Side-chain recognition between a minibinder and a glyoxalase-family protein

The target is a glyoxalase/fosfomycin resistance/dioxygenase domain-containing protein: MPDNTSAAPAGYTTVAPWVVTDDTGAFVDFVAHAFEGEELARVVTEDGLIGHGEIRVGDTVVLAFDRRPDWPVMPSLLRIFVPDADAAFARAMTAGAVVVTALDNNAFGQRGGRIKDPFGNIWWVVSQVEEVPEDVMWQRLQDPVYAEGMRVAQETLDAELSGRPEGRSSAPVAPSTAPAVEPATE

The starting design is a 69-residue minibinder: MTDEEIAIFLIGAYESFRKNGGKKKTMTLKELVDLAIRLYLEPYLSGEEIEKYRKKMLKFLNENIRYIL

Predicted complex (target, then binder):
């Protein structure tokens, strides 16, 4: 049977993450540990840095290389779908990540959160834990528990990227029940 | 040999390594250049010509790896 091939060479997706980082070897090791990635190749330059590295995660090859000193620091935002977000978070923490958005269950049947790896990249880690019929999803979107979770997810990311204070602390795992409501700020 | 030809050979060698390297995942610039030479140049060139191109390919790769792979 013919398959529906992309325009990319075999083994690559049409769009591939292309991560510049200060330590590609450590980045590849982090992804291998946190997300059970399979390293495909790394090319070491004469100064011992990595000029090109590749690691497969699920169906996607993540490309990475070491930043030149005169380039800006340019962390990536990546969304990753995993079989078990709790297990991925635990492995990521062991590998040196910090929490940006605590794990929570959303209205769409997904359990997820966000971590920042030691290199500054933010990973939105998600697992589908439930198939949610459309009518149930719309009911959940009206439920204050899910609305609060969505607000927290937006606020924690905004605080991380902007440097502004968030309305409450980020914890590695937060309950999906409605936390105390804080007054809105400008 | 033009810079474009050098890039083509190095990319081809990298793809061969990535697909066929087995358990070996790490390659140095010298190893990549050596592979490109073995795949694309050794059938056609003398050892002296190869050594001249090896030096040029290694310099090119060191300067351009972030732009060609």

The site consists of target strands and their adjoining loops. Binder residues Lys25, Met27 and Leu29 form backbone hydrogen bonds along the strand carrying target Arg42 and Val44. From the binder's first helix, Tyr14 rests against target Ala41, Val43 and His52, while Arg18 reaches target Tyr12 and Glu54. From its third helix, Ile65 meets target Val43, Gly51 and His52, and Arg66 lies against target Phe65 and Arg68.

All structures and outcomes here come from computed predictions of the interface, not from measurements. Each trial makes substitutions in the reference, meaning the best binder so far, which is initially the starting design.

Trial 1. Once Lys25Tyr + Leu29Arg + Arg66Lys is introduced, the predicted interaction weakens greatly. In the reference, Lys25 and Leu29 flank the backbone pairing, and Arg66 hydrogen-bonds to the backbone of target Asp66. The variant cannot be placed reliably on the target, so its contacts are unknown, and no single substitution can be blamed.

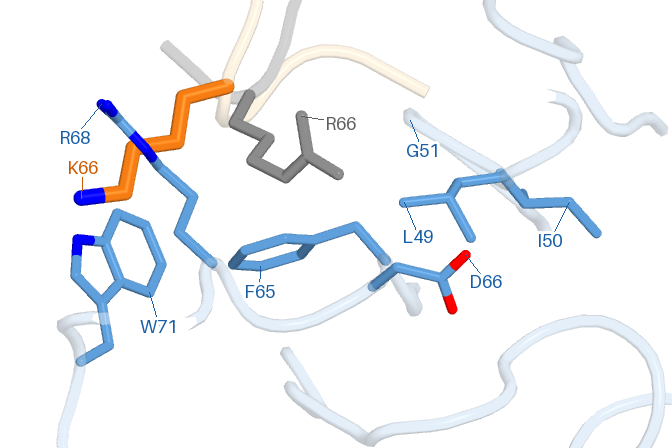
Arg66Lys, overlaid on the reference pose near target Phe65, Asp66 and Arg68, with the old side chain gray, the new one orange and target residues blue. Each close-up shows one of several predicted models, with close polar atoms joined by dashes; the text counts only contacts that most of the models share.

Trial 2. Arg18Tyr is worth a look, because it impairs predicted binding. The arginine forms a salt bridge with target Glu54 and a hydrogen bond with target Tyr12. The variant's binding geometry is uncertain, but a neutral tyrosine cannot preserve the charge pairing, which may account for the loss.

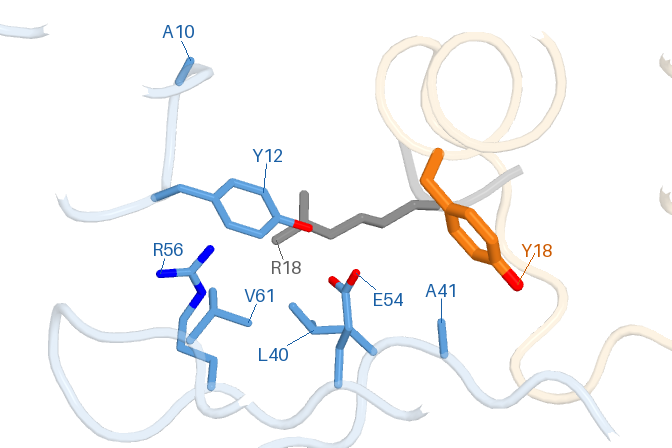
Arg18Tyr beside target Tyr12, Glu54 and Arg56.

Trial 3. With Arg18Trp + Thr26Lys + Ile65Lys, the binder is expected to bind far more weakly than the reference. No dependable model of the complex emerges. Besides removing the partner of target Glu54, the substitutions put positive charge at one position that touched target Arg42 and at another that covered nonpolar target Val43. Any of these could contribute.

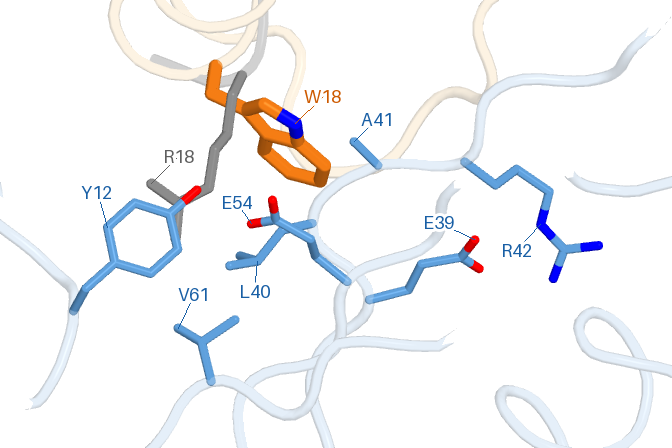
Arg18Trp, overlaid on the reference pose near target Tyr12, Ala41 and Glu54.

Trial 4. Once Arg18His + Leu29Phe + Ile65Val is introduced, the modelled interaction weakens. Histidine is short and mostly neutral, so it probably replaces arginine poorly beside target Glu54. Phenylalanine adds bulk where leucine met target Val44 and Thr45, and valine shortens a nonpolar contact residue. The new contacts are unresolved, and the effects cannot be separated.

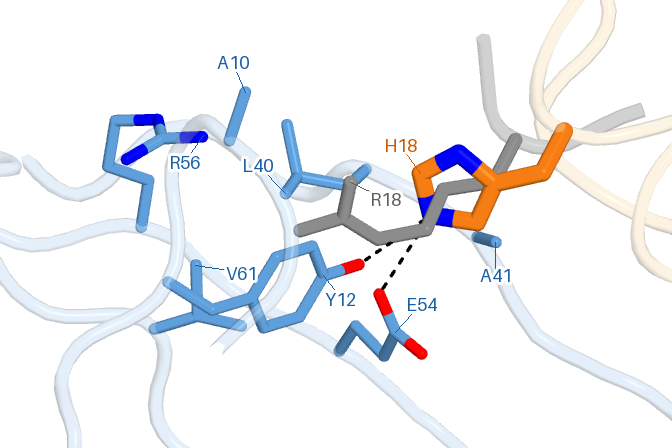
Arg18His with target Tyr12, Glu54 and Arg56.

Trial 5. Arg18Lys merits attention, because it improves predicted binding. Lysine keeps the hydrogen bond to target Tyr12 and the salt bridge to target Glu54, and adds contact with target Ala41. Its charge also no longer sits close to target Arg56, so it plausibly retains the attraction with less repulsion. Although binder Lys25 loses contact with target Leu40, this variant becomes the reference.

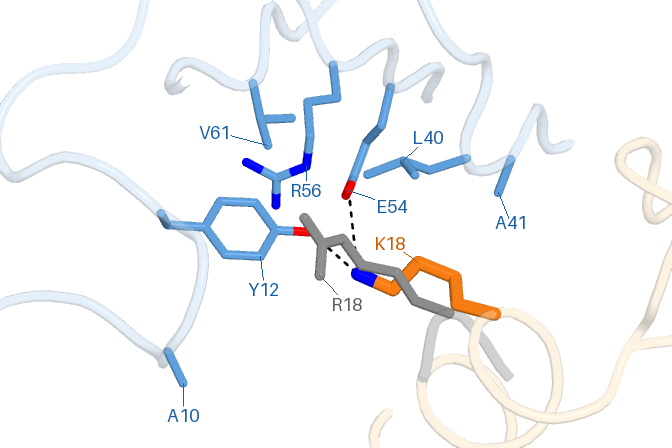
Arg18Lys among target Tyr12, Ala41, Glu54 and Arg56.

Trial 6. With Tyr14His, the binder is predicted to bind more weakly than the reference. Tyrosine covers target Ala41, Val43, His52 and Glu54 and hydrogen-bonds to the last two. Histidine only grazes these residues, which suggests that its smaller, more polar ring leaves the patch underfilled.

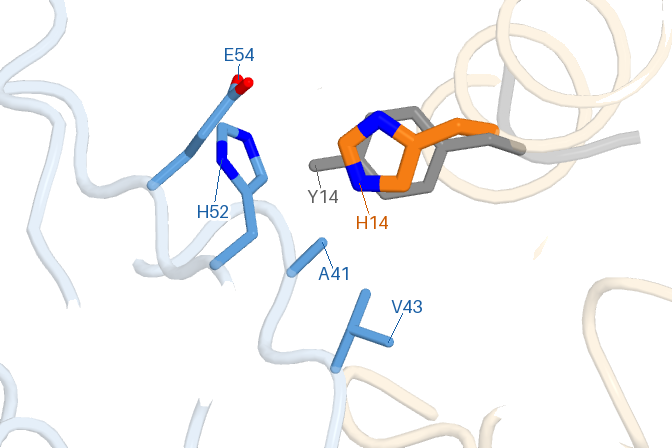
Tyr14His facing target Ala41, Val43, His52 and Glu54.

Trial 7. Once Tyr14Arg is introduced, the computed interaction weakens. Arginine still touches target His52 and gains a salt bridge to target Glu54, but gives up target Ala41 and Val43. Nearby, binder Glu15 hydrogen-bonds to target Tyr12 while approaching the like charge of target Glu54, and binder Lys18 loses target Ala41. The added ion pair apparently does not repay the lost nonpolar contact.

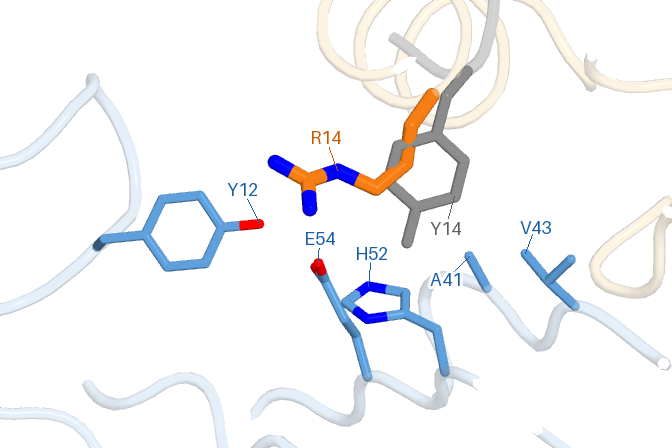
Tyr14Arg with target Tyr12, Ala41, Val43, His52 and Glu54.

Trial 8. Met27Ile is worth a look, because it improves modelled binding. Both residues make backbone hydrogen bonds with target Arg42 and Val44, but isoleucine also presses against target Val43. That contact, together with the preference of beta-branched residues for strands, probably explains the gain. Ile27 is carried forward.

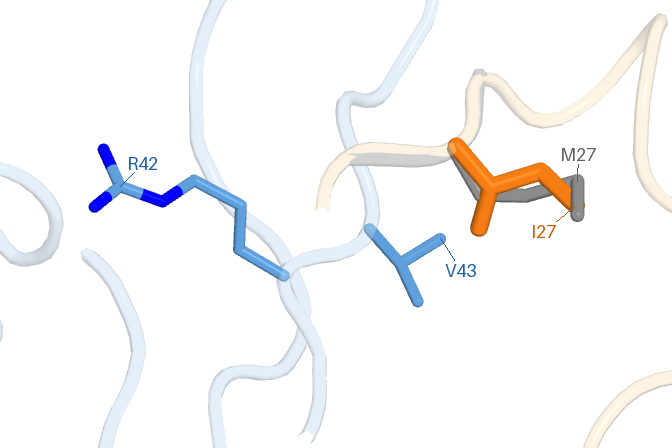
Met27Ile alongside target Arg42 and Val43.

Trial 9. With Leu29Ala, the binder is expected to bind more strongly than the reference. This second-helix position loses its packing against target Val44 and Thr45 but keeps its backbone hydrogen bond to the former. Meanwhile binder Lys30 and Asn62 gain contact with target Glu46, with Asn62 hydrogen-bonding to its backbone. A smaller side chain seems to let this target loop settle against the binder, and Ala29 joins the reference.

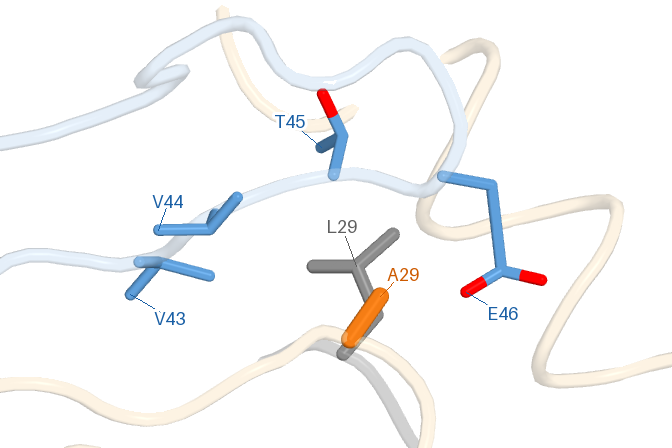
Leu29Ala next to target Val44, Thr45 and Glu46.

Trial 10. Once Ala29Arg is introduced, the predicted interaction weakens sharply. The backbone hydrogen bond to target Val44 survives, but binder Leu58 and Asn62 lose their contacts with target Glu46. Arginine might seem a natural neighbour for a glutamate, yet it forms no salt bridge, and its bulk probably holds the loop away.

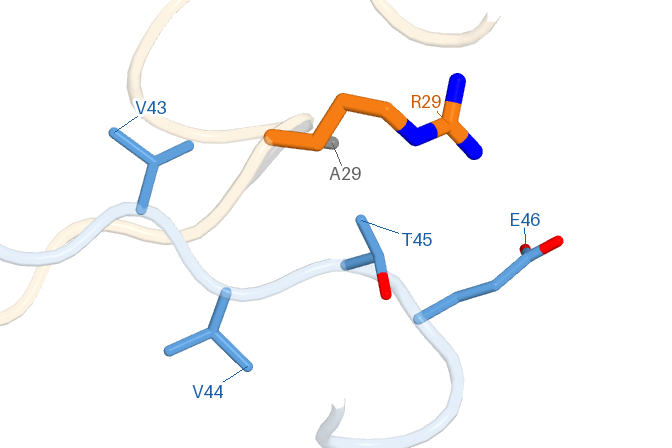
Ala29Arg next to target Val44, Thr45 and Glu46.

Trial 11. Leu32Ile merits attention, because it leaves predicted binding about the same. Leucine, in the second helix, only brushes target Val43, whereas isoleucine makes fuller contact. The closer fit brings no evident advantage, and the reference keeps Leu32.

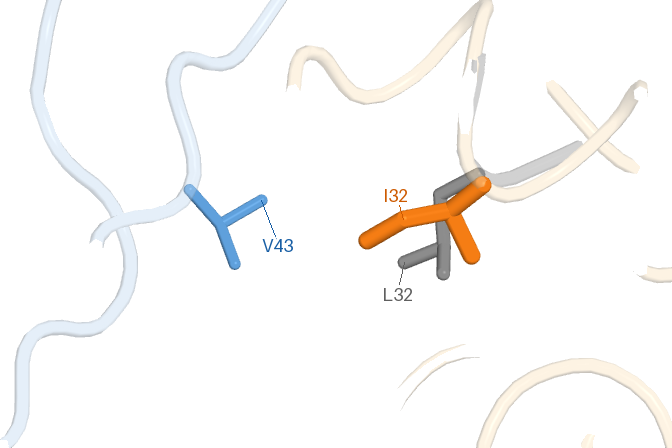
Leu32Ile beside target Val43.

Trial 12. With Tyr14Phe + Ser16Tyr + Ile65Val, the binder is predicted to bind more strongly than the reference. Phe14 covers the same target residues as tyrosine without its hydrogen bonds, and position 16 has no persistent target contact before or after. Val65 retains target Val43, Thr45 and Gly51 but releases target His52. Elsewhere, binder Asn62 adds a hydrogen bond to target Glu46 as binder Lys30 leaves it, and binder Leu32 and Arg66 gain contact with target Val43 and Gly51, respectively. The credit cannot be divided, and all three substitutions are carried forward.

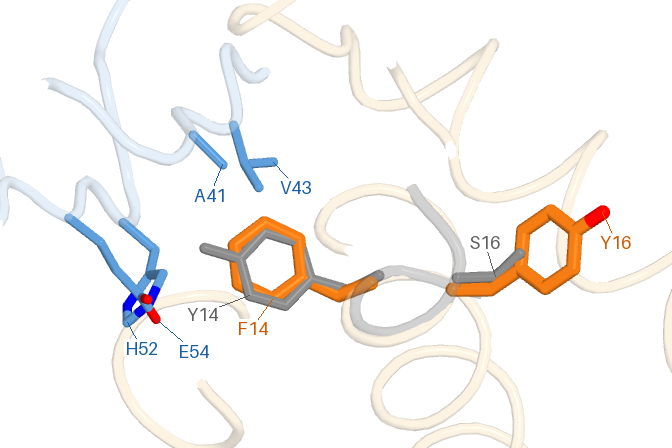
Tyr14Phe + Ser16Tyr with target Ala41, Val43, His52 and Glu54.

Trial 13. Once Phe14Ile + Ile27Leu + Asn62Arg is introduced, the modelled interaction weakens greatly. Of the patch the ring covered, Ile14 touches only target Val43, while Leu27 keeps its backbone bonds but loses that same valine. Arg62 trades asparagine's hydrogen bonds and close fit at target Glu46 for a salt bridge, and binder Leu58 loses contact there too. Poorer packing at several places is the likely cause, though no substitution is tested alone.

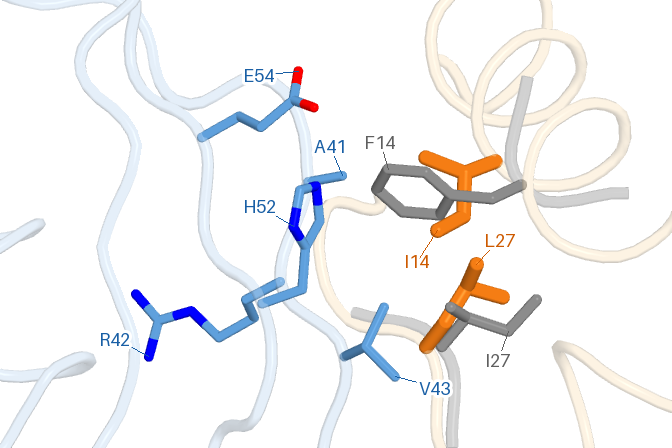
Phe14Ile + Ile27Leu near target Ala41, Arg42, Val43 and His52.

Trial 14. Leu32Met is worth a look, because it hardly moves computed binding. Both side chains lie against target Val43. Taken with the isoleucine variant, this suggests that the position accepts nonpolar residues of similar size. Leu32 stays.

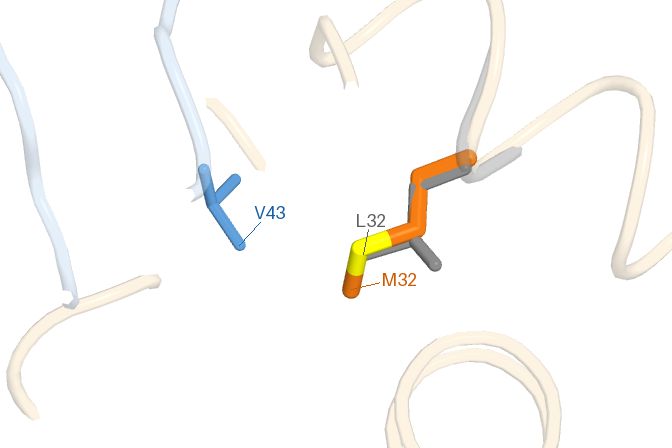
Leu32Met beside target Val43.

Trial 15. With Lys18Asn, the binder is expected to bind more weakly than the reference. Asparagine hydrogen-bonds to target Tyr12 and Glu54, but lacks lysine's salt bridge and its contact with target Ala41. Hydrogen bonding alone appears not to replace charge and reach, and Lys18 is retained.

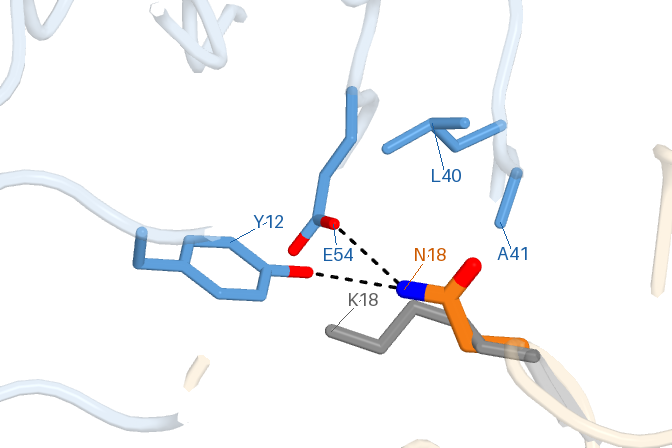
Lys18Asn among target Tyr12, Ala41 and Glu54.

The best design overall carries Tyr14Phe + Ser16Tyr + Arg18Lys + Met27Ile + Leu29Ala + Ile65Val. Its interface is modelled with confidence, and it is predicted to bind far better than the starting design.

Its sequence is: MTDEEIAIFLIGAFEYFKKNGGKKKTITAKELVDLAIRLYLEPYLSGEEIEKYRKKMLKFLNENVRYIL

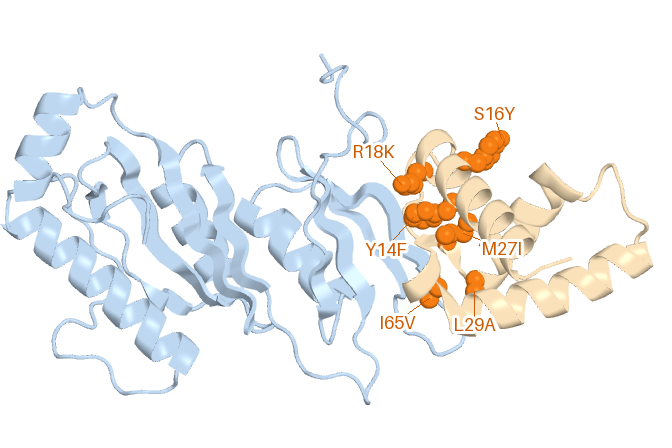
The whole final complex, with the target pale blue, the binder pale orange and the side chains that differ from the start as orange spheres.

The predictions favor a binder that pairs its backbone with target Arg42 and Val44, through positions 25, 27 and 29, and surrounds target Val43 with nonpolar side chains. Isoleucine suits binder position 27, while leucine, isoleucine and methionine serve about equally at 32. Position 14 does best with a phenylalanine or tyrosine ring spanning target Ala41, Val43, His52 and Glu54. Position 18 favors lysine, which pairs with target Glu54 while staying clear of target Arg56.

At position 29, the predictions favor the small alanine, apparently because it lets binder Asn62 join Leu58 against target Glu46. Binder Val65 and Arg66 extend the interface over target Gly51, with the arginine reaching target Phe65, Arg68 and Trp71, although positions 62, 65 and 66 are varied only in combination. The choices to avoid are bulk at 29, a neutral residue at 18, and a smaller or nonaromatic side chain at 14. In these models, variants that gain a salt bridge while giving up close packing fare worse.